Design review of an antibody Fv against a CopG family transcriptional regulator

Target, a CopG family transcriptional regulator: MGSSPLSIRFDDAVLERLRRRASARDATASGWAQRLVDEGLRQQEFVGIVFRDGPSGRRAGLMGGPDVWEVVSAVRGSDQRGDAAIVAAARDLDLSVARVQTAVAYYGAHAEEIDAEIVENEIAADEALRAWRAQQQLLS

Starting Fv, numbered sequentially along its heavy (H:) and light (L:) chains: VH: QVQLVQSGAEVKKPGASVKVSCKAFGYTSNSRFMHWVRQAPGQGLEWVGWILLTPDLARYAQKFQGRVTMTRDTSISTAYMELSRLRSDDTAVYYCARYRGGLFYGFASWGQGTMVTVSS VL: DIQMTQSPSSVSASVGDRVTIACQASQYISFQLNWYQQRPGKAPQLLIYAADRLESGVPSRFSGSGSGTDFTLTINSLQPEDFATYYCQQNHGMRLTFGGGTKLEIK

Here is the predicted structure of the unmutated complex.
């Protein structure tokens, strides 16, 4: 993936904030800036999506709601298809249909990102169950 | 579309290791999974495992746990499967396979297969 | 792990026949079931994904149905090129599994 450079002049205060926040994440200022711009553009394209940090990294989510991967996982596991699956996921997650549709639309554009998050969660859950079982065996 | 080209046939003795490669061509970046599936002569298909590039994670079928390692070199669009402590019943054709897109799809792309023969 | 039980293990049929192949999962897998065709000496080819979705380029005489635990592949009006081995495969769990296969032979 080749790219053309873009030079940007920041106000000094903004640039210092950018550098400080990037350093706290062990990221370059330019790398963090690129990420924030991309996220900002996605938020304009998918109204209601935000990006937030969590134990497993930075993820897309519904503002005030679950992460996109959680909504998609519910849709994927449904015994319904199409609009009925969206309605079912909305009911199960206590979300409006419109918010579930937003998450599904985001998935349509960013499937590989969300698929990886679903798999990461499944692995973490499996490891936690294993750890719990080992604890129970020791304590028995 | 994605084409997967695998390394050539291997003949190994019991106890040895084998490393099979799978290079992707026409790859546009977005399928992060590479799966490996094997088939012993006259037998059915058997999933061996998958590797995920980002994050760097892998999951293997239970029967291969501890004997298989999957890796990738993204700079050359190549995935590897290494199977150690080979036995005669590891004789099989080993395929790499990839989804067309997200998790809602099946293996739309398959390598040509690599015959691994383990003879005592 | 999710066990996939495929039946029958083989079937003999004539050109023009209708053939039905069954696949049963040991636990709920929603629609997360794929079907593959494998001709001798060749890699498998995807026929159907998500239980009933036909892969691009696959003839419409192939169809899939089912959800949950019970799934069916149907081939209407068999053609000479359809004599092959068919596999179901679940992609619901982290560890994928295939059915044992069904060999379709010419009578």
């Amino acid at each position: 993936m080749g790219s053309s450079p873009l030079s940007i002049r920041f106000d000094d205060a903004v640039l210092e904030r950018l550098r400080r926040r990037a350093s706290a994440r062990d990221a370059t200022a330019s790398g963090w800036a690129q990420r924030l711009v991309d996220e900002g553009l996605r938020q304009q394209e998918f109204v209601g999506i935000v990006f937030r940090d969590g134990p497993s990294g930075r993820r897309a989510g519904l503002m005030g709601g679950p992460d996109v991967w959680e909504v998609v996982s519910a849709v994927r596991g449904s015994d319904q298809r199409g609009d009925a699956a969206i309605v079912a996921a909305a009911r199960d997650l206590d979300l409006s249909v419109a918010r579930v549709q937003t998450a599904v639309a985001y998935y349509g554009a960013h499937a590989e990102e969300i698929d990886a998050e679903i798999v990461e969660n499944e692995i973490a859950a499996d490891e936690a169950l294993r750890a719990w079982r080992a604890q129970q065996q020791l304590l028995s | 579309q994605v084409q997967l080209v695998q390394s050539g046939a291997e003949v190994k003795k019991p106890g040895a290791s084998v490393k099979v490669s799978c290079k992707a061509f026409g790859y546009t970046s977005n399928s992060r999974f590479m799966h490996w599936v094997r088939q012993a002569p006259g037998q059915g298909l058997e999933w061996v495992g998958w590797i995920l590039l980002t994050p760097d994670l892998a999951r293997y079928a239970q029967k291969f746990q501890g004997r298989v390692t999957m890796t990738r070199d993204t700079s050359i669009s190549t995935a590897y499967m290494e199977l150690s402590r080979l036995r005669s019943d590891d004789t099989a054709v080993y395929y790499c396979a990839r989804y067309r897109g997200g998790l809602f799809y099946g293996f739309a792309s398959w390598g040509q297969g690599t015959m691994v023969t383990v003879s005592s | 792990d999710i066990q996939m039980t495929q039946s029958p293990s083989s079937v003999s049929a004539s050109v023009g026949d209708r053939v039905t192949i069954a696949c049963q999962a040991s636990q709920y897998i929603s629609f997360q079931l794929n079907w593959y065709q494998q001709r001798p000496g060749k890699a498998p080819q995807l026929l159907i994904y998500a239980a009933d979705r036909l892969e691009s380029g696959v003839p419409s005489r192939f169809s899939g149905s089912g959800s949950g635990t019970d799934f069916t592949l149907t081939i209407n009006s068999l053609q000479p090129e359809d004599f092959a081995t068919y596999y179901c495969q679940q992609n619901h769990g982290m560890r994928l599994t295939f059915g044992g296969g069904t060999k379709l032979e010419i009578k």

All structures and outcomes here came from computed predictions and comparisons between them, and none was measured.

The first candidate, H:P55K, was predicted to bind the target better than the starting design. In CDR-H2, the proline had only rested against the target's E120 (target residues carry no prefix), whereas the lysine formed a salt bridge with it. Placing a flexible, positive side chain beside this acidic stretch of helix probably accounted for the gain. The mutation was kept, and this candidate became the running best.

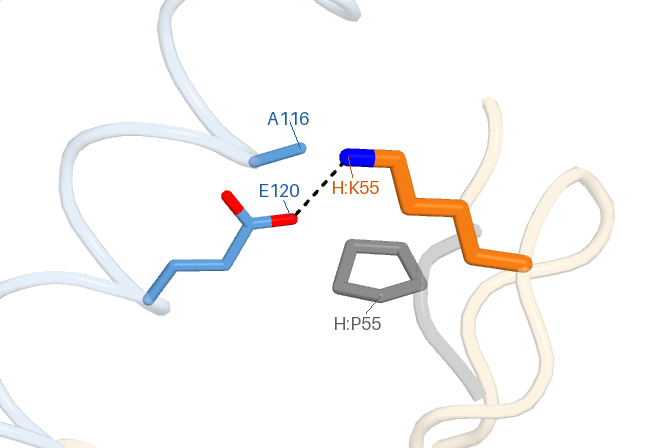
H:P55K is shown beside A116 and E120, with the old side chain gray, the new one orange and the target's residues blue. Here and below, any dashes link polar atoms that lie close in one sampled model; the text counts only contacts that most of the models share.

With H:L57Y and L:F31V, predicted binding weakened sharply, and both were dropped. H:L57 in CDR-H2 had lain against I123, while L:F31 in CDR-L1 had covered the target loop at D79, Q80 and R81. The mutant could not be placed reliably on the target. Valine may have been too short to cover the loop, or tyrosine too bulky beside I123.

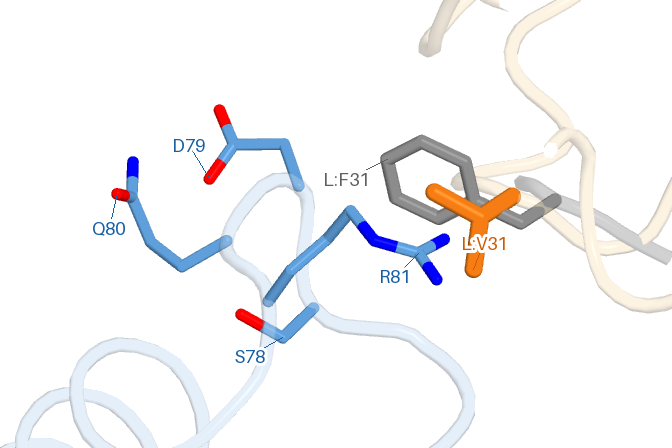
L:F31V is shown with target residues S78, D79, Q80 and R81.

The H:S31N and L:Q32F mutant looked like a step backward in the prediction and was set aside. In CDR-H1, H:N31 lost the serine's backbone hydrogen bond to E112 and only grazed that residue. In CDR-L1, L:F32 still leaned on R76 but lacked the glutamine's hydrogen bonds to it. Nearby, the salt bridge to E112 passed from H:R32 to H:R98, H:F104 left V72, and L:Y28 lost its bond to the G77 backbone. Neither mutation could be blamed alone.

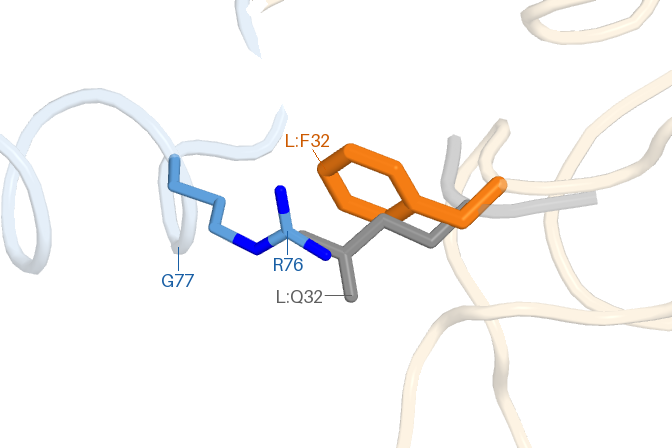
L:Q32F is shown next to the target's R76 and G77.

Once L:Q32N was made, the binder was expected to grip the target about as tightly as the running best did. The shorter amide stayed against R76 without the glutamine's hydrogen bonds, which suggested that those bonds contributed little. The running best was unchanged.

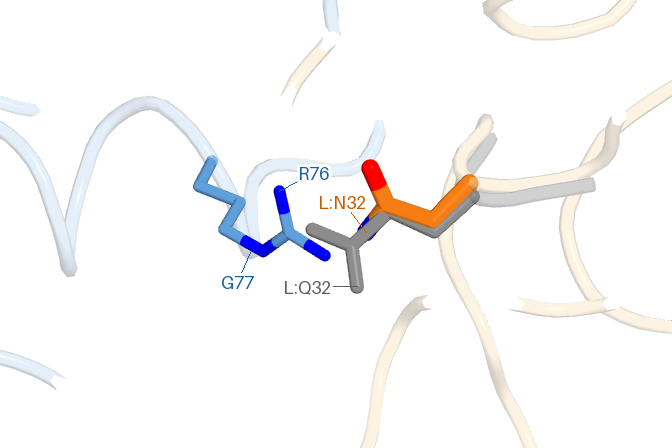
L:Q32N is drawn with target residues R76 and G77.

Pairing H:N30K with L:Q32E seemed to hurt predicted binding badly, and neither was kept. H:N30 in CDR-H1 had made a backbone hydrogen bond to E112, and L:Q32 had bonded to R76. Both new charges looked complementary to those partners on paper, yet no trustworthy complex emerged, so contacts could not explain the loss.

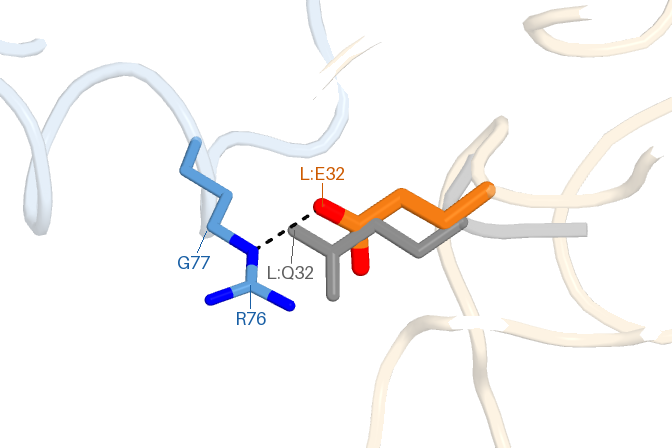
L:Q32E appears alongside the target's R76 and G77.

Together, H:F104I and L:Q32W made the Fv bind worse in the model and were discarded. H:F104 in CDR-H3 had touched V72, R76 and Y107, but isoleucine reached only Y107. The tryptophan kept contact with R76 and a bond to its backbone, while L:Y28 lost its bonds to the G77 and S78 backbone and L:S30 lost its bond to that of R76. Thinner packing and a crowded CDR-L1 were both plausible causes.

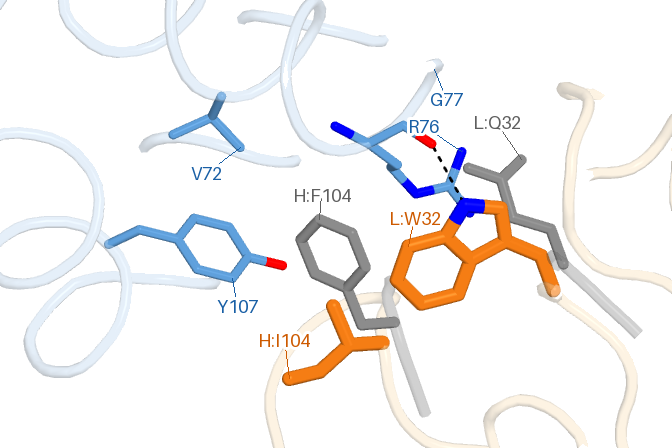
H:F104I and L:Q32W are shown among target residues V72, R76, G77 and Y107.

With H:G101K and L:D52H, modelled binding fell steeply, leaving the running best in place. H:G101 in CDR-H3 had made no consistent target contact, and L:D52 in CDR-L2 had formed a salt bridge with R81. The mutant's placement was uncertain. Removing the arginine's acidic partner may have been costly, or CDR-H3 may have needed glycine to take its shape.

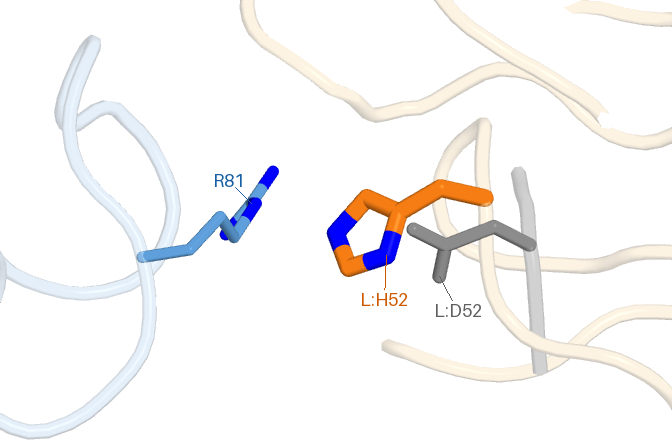
L:D52H is shown beside the target's R81.

The H:N30A and L:Q32Y mutant came out as a predicted setback and was not carried forward. H:A30 lost the backbone hydrogen bond to E112 and scarcely met it. L:Y32 still lay against R76 and bonded to its backbone, but L:Y28 lost its bonds to the backbone of G77, S78 and D79. Each aromatic residue tried at L:32 had thus coincided with a disturbed L:Y28. That suggested limited room, although each came with another mutation.

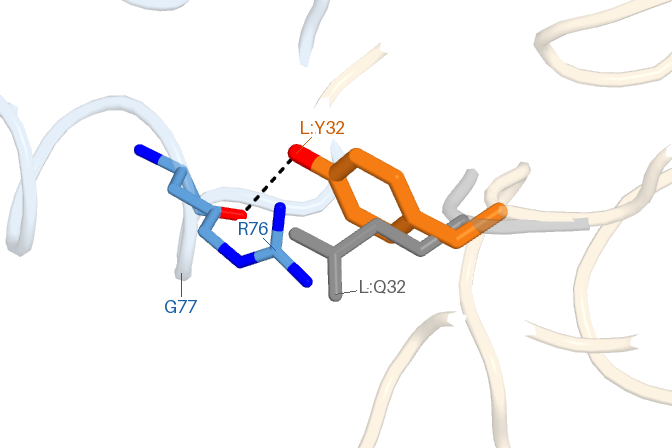
L:Q32Y is drawn next to target residues R76 and G77.

Once L:Q32N and L:G93R were combined, the binder was predicted to hold the target more tightly than the running best did. In CDR-L3, the glycine had lacked a steady contact, whereas the arginine lay against E122. L:N32 kept a bond to the R76 backbone, and the backbones of L:H92 and L:M94 gained hydrogen bonds to R76 and E122, respectively. Because L:Q32N alone had been neutral, the gain probably came from L:G93R, at least alongside the asparagine. Both mutations entered the running best.

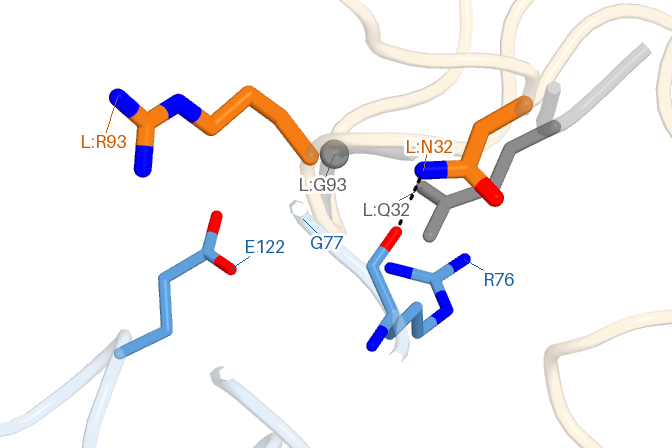
L:Q32N and L:G93R are shown with the target's R76, G77 and E122.

On its own, L:F31Q did heavy damage to predicted binding and was rejected. The glutamine touched R81 and hydrogen-bonded to it, but gave up the ring's contacts with D79 and Q80. Broad coverage of this loop appeared to be worth much more than an added polar bond.

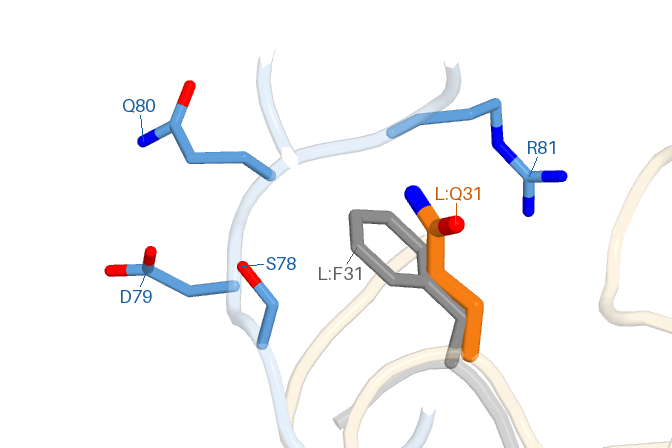
L:F31Q appears beside target residues S78, D79, Q80 and R81.

L:F31P made the Fv bind far worse in the prediction and was also dropped. No dependable bound structure was obtained. Proline removed the ring that had spanned D79 to R81 and may also have distorted CDR-L1. Loss of that ring was the feature it shared with the valine and glutamine candidates.

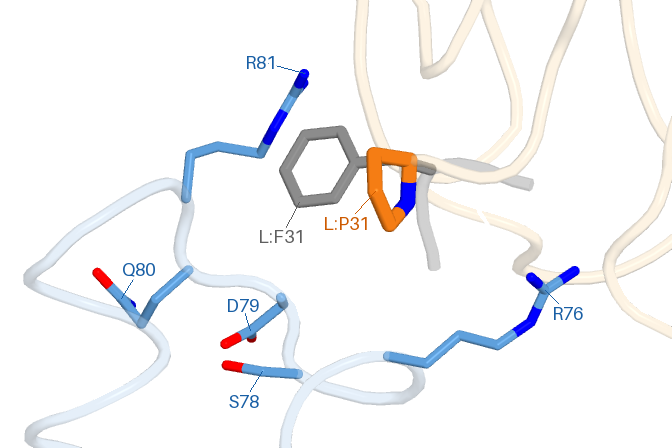
L:F31P is shown with the target's R76, S78, D79, Q80 and R81.

With L:R93K, computed binding held steady. Lysine lay against E122 as arginine had, suggesting that either long, positive side chain would serve. The running best retained arginine.

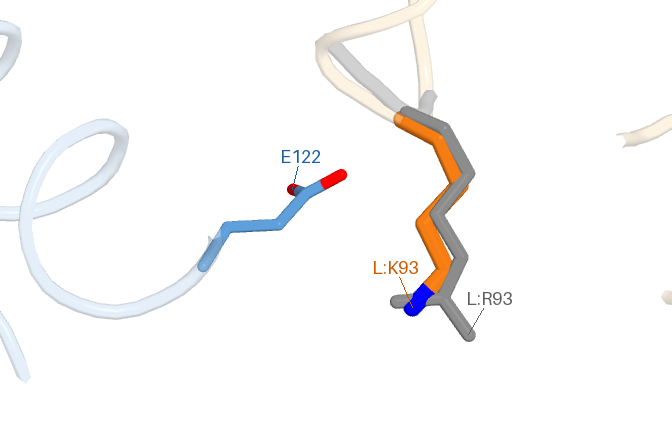
L:R93K is drawn beside target residue E122.

The L:R93E mutant looked like a large step backward in the model and was not kept. Where arginine had rested on E122, glutamate hardly reached it, probably because the like charges repelled each other. Taken with the glycine and lysine results, this pointed to a preference for positive charge, even though no salt bridge was modelled at this position.

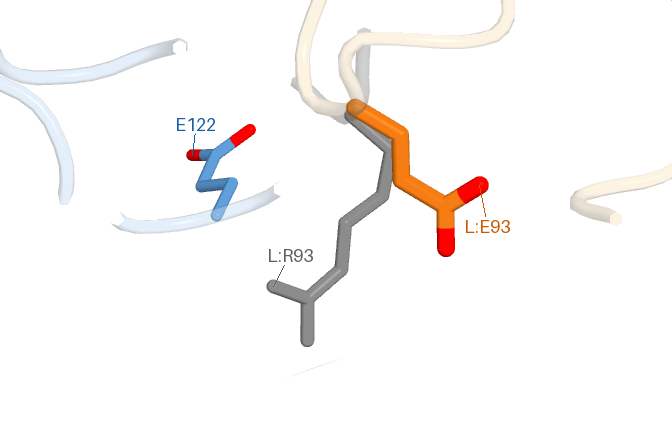
L:R93E is shown next to the target's E122.

Once H:F33V and L:Y28R were made, the expected grip was looser than that of the running best, so both were left out. In CDR-H1, valine barely reached V119, against which the phenylalanine had packed. In CDR-L1, arginine traded the tyrosine's hydrogen bonds to the backbone of G77, S78 and D79 for a salt bridge with D79. H:R59 also lost its salt bridge to D126. The new charge pair apparently did not cover these losses, whose separate costs remained unknown.

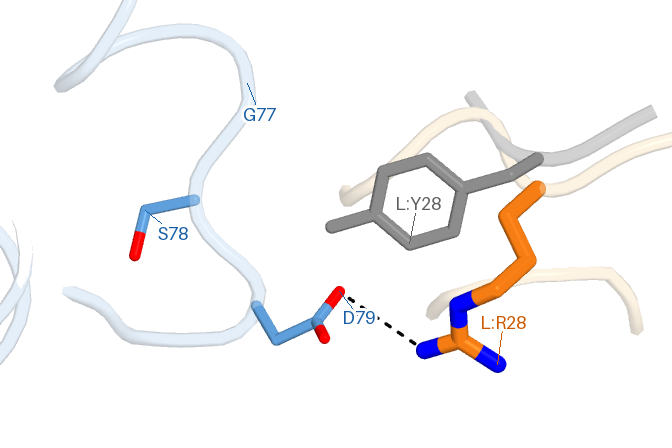
L:Y28R is shown with target residues G77, S78 and D79.

The combination of L:H92Q and L:M94R appeared to hurt predicted binding severely and was discarded. In CDR-L3, L:H92 had bonded through its backbone to R76, and L:M94 had sat against V119 and E122, with a backbone bond to the latter. The mutant complex was too uncertain to read. A charge beside the nonpolar V119 may have been unfavorable, but the loss of histidine could have mattered too.

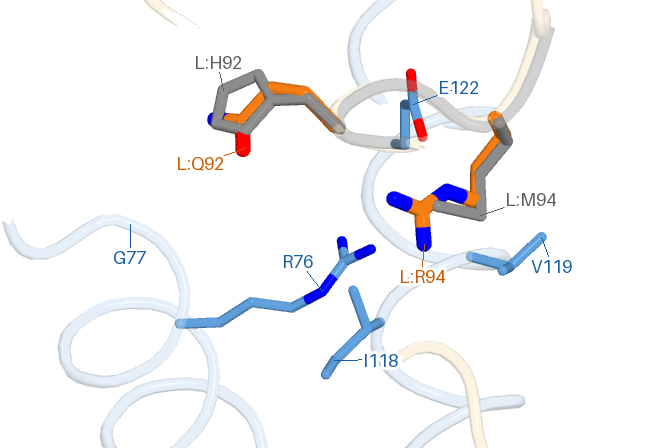
L:M94R and L:H92Q are drawn among the target's R76, G77, I118, V119 and E122.

H:S31N and L:M94F together left predicted binding about the same, and neither was adopted. H:N31 settled against E112, which the serine only brushed in the running best. L:F94 kept its hold on E122 and exchanged V119 for I123 and D126, while H:L103 picked up V119. The salt bridge to D126 passed from H:R59 to L:R95, which also came near the like-charged R130. These gains and losses may have cancelled.

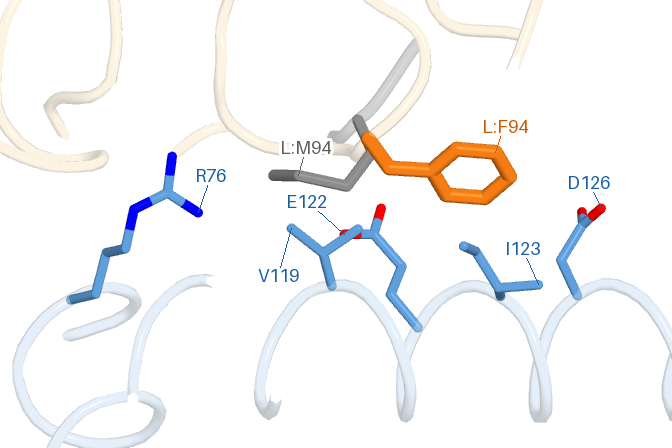
L:M94F is shown with target residues R76, V119, E122, I123 and D126.

With H:R32L and L:A50G, predicted binding improved, and both joined the running best. In CDR-H1, leucine stayed against E112 but gave up the arginine's salt bridge. In CDR-L2, glycine kept the alanine's backbone hydrogen bond to R81. The contacts did not explain the gain, and neither mutation was tested alone.

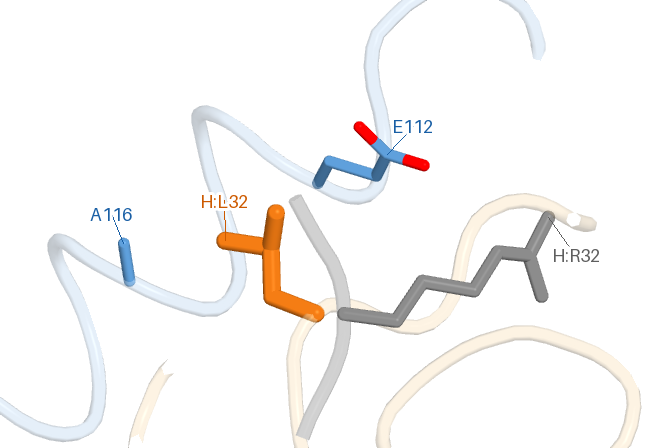
H:R32L appears beside the target's E112 and A116.

That candidate was the best overall. It carried H:R32L, H:P55K, L:Q32N, L:A50G and L:G93R, had a confidently modelled interface, and was predicted to bind far better than the starting Fv.

Final sequence: VH: QVQLVQSGAEVKKPGASVKVSCKAFGYTSNSLFMHWVRQAPGQGLEWVGWILLTKDLARYAQKFQGRVTMTRDTSISTAYMELSRLRSDDTAVYYCARYRGGLFYGFASWGQGTMVTVSS VL: DIQMTQSPSSVSASVGDRVTIACQASQYISFNLNWYQQRPGKAPQLLIYGADRLESGVPSRFSGSGSGTDFTLTINSLQPEDFATYYCQQNHRMRLTFGGGTKLEIK

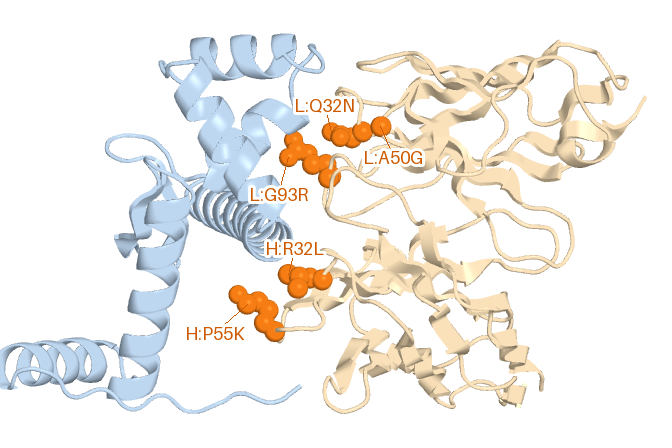
The whole final complex is shown with the target pale blue, the binder pale orange and the side chains that differ from the start as orange spheres.

Along the target's acidic helix, the predictions favored long, positive side chains: lysine at H:55 facing E120, and arginine or lysine at L:93 facing E122. H:R59 also paired with D126. The same helix offered nonpolar surface at I118, V119 and I123, covered by H:F33, H:W50, H:L57 and H:L103, while H:F104 spanned V72, R76 and Y107. None of these hydrophobic positions was tested alone.

From R76 through the loop to R81, the predictions most clearly favored keeping phenylalanine at L:31. The best designs also kept L:Y28 and L:S30 bonded to the target backbone, a neutral amide at L:32, and L:D52 paired with R81. The predictions argued against an acid at L:93 or removal of the L:F31 ring. More tentatively, because the mutations came in pairs, they disfavored aromatics or glutamate at L:32, smaller side chains at H:33 and H:104, and arginine at L:94. A salt bridge was no guarantee of better predicted binding: a candidate that gained one at D79 fared worse, and the best design gave one up at E112.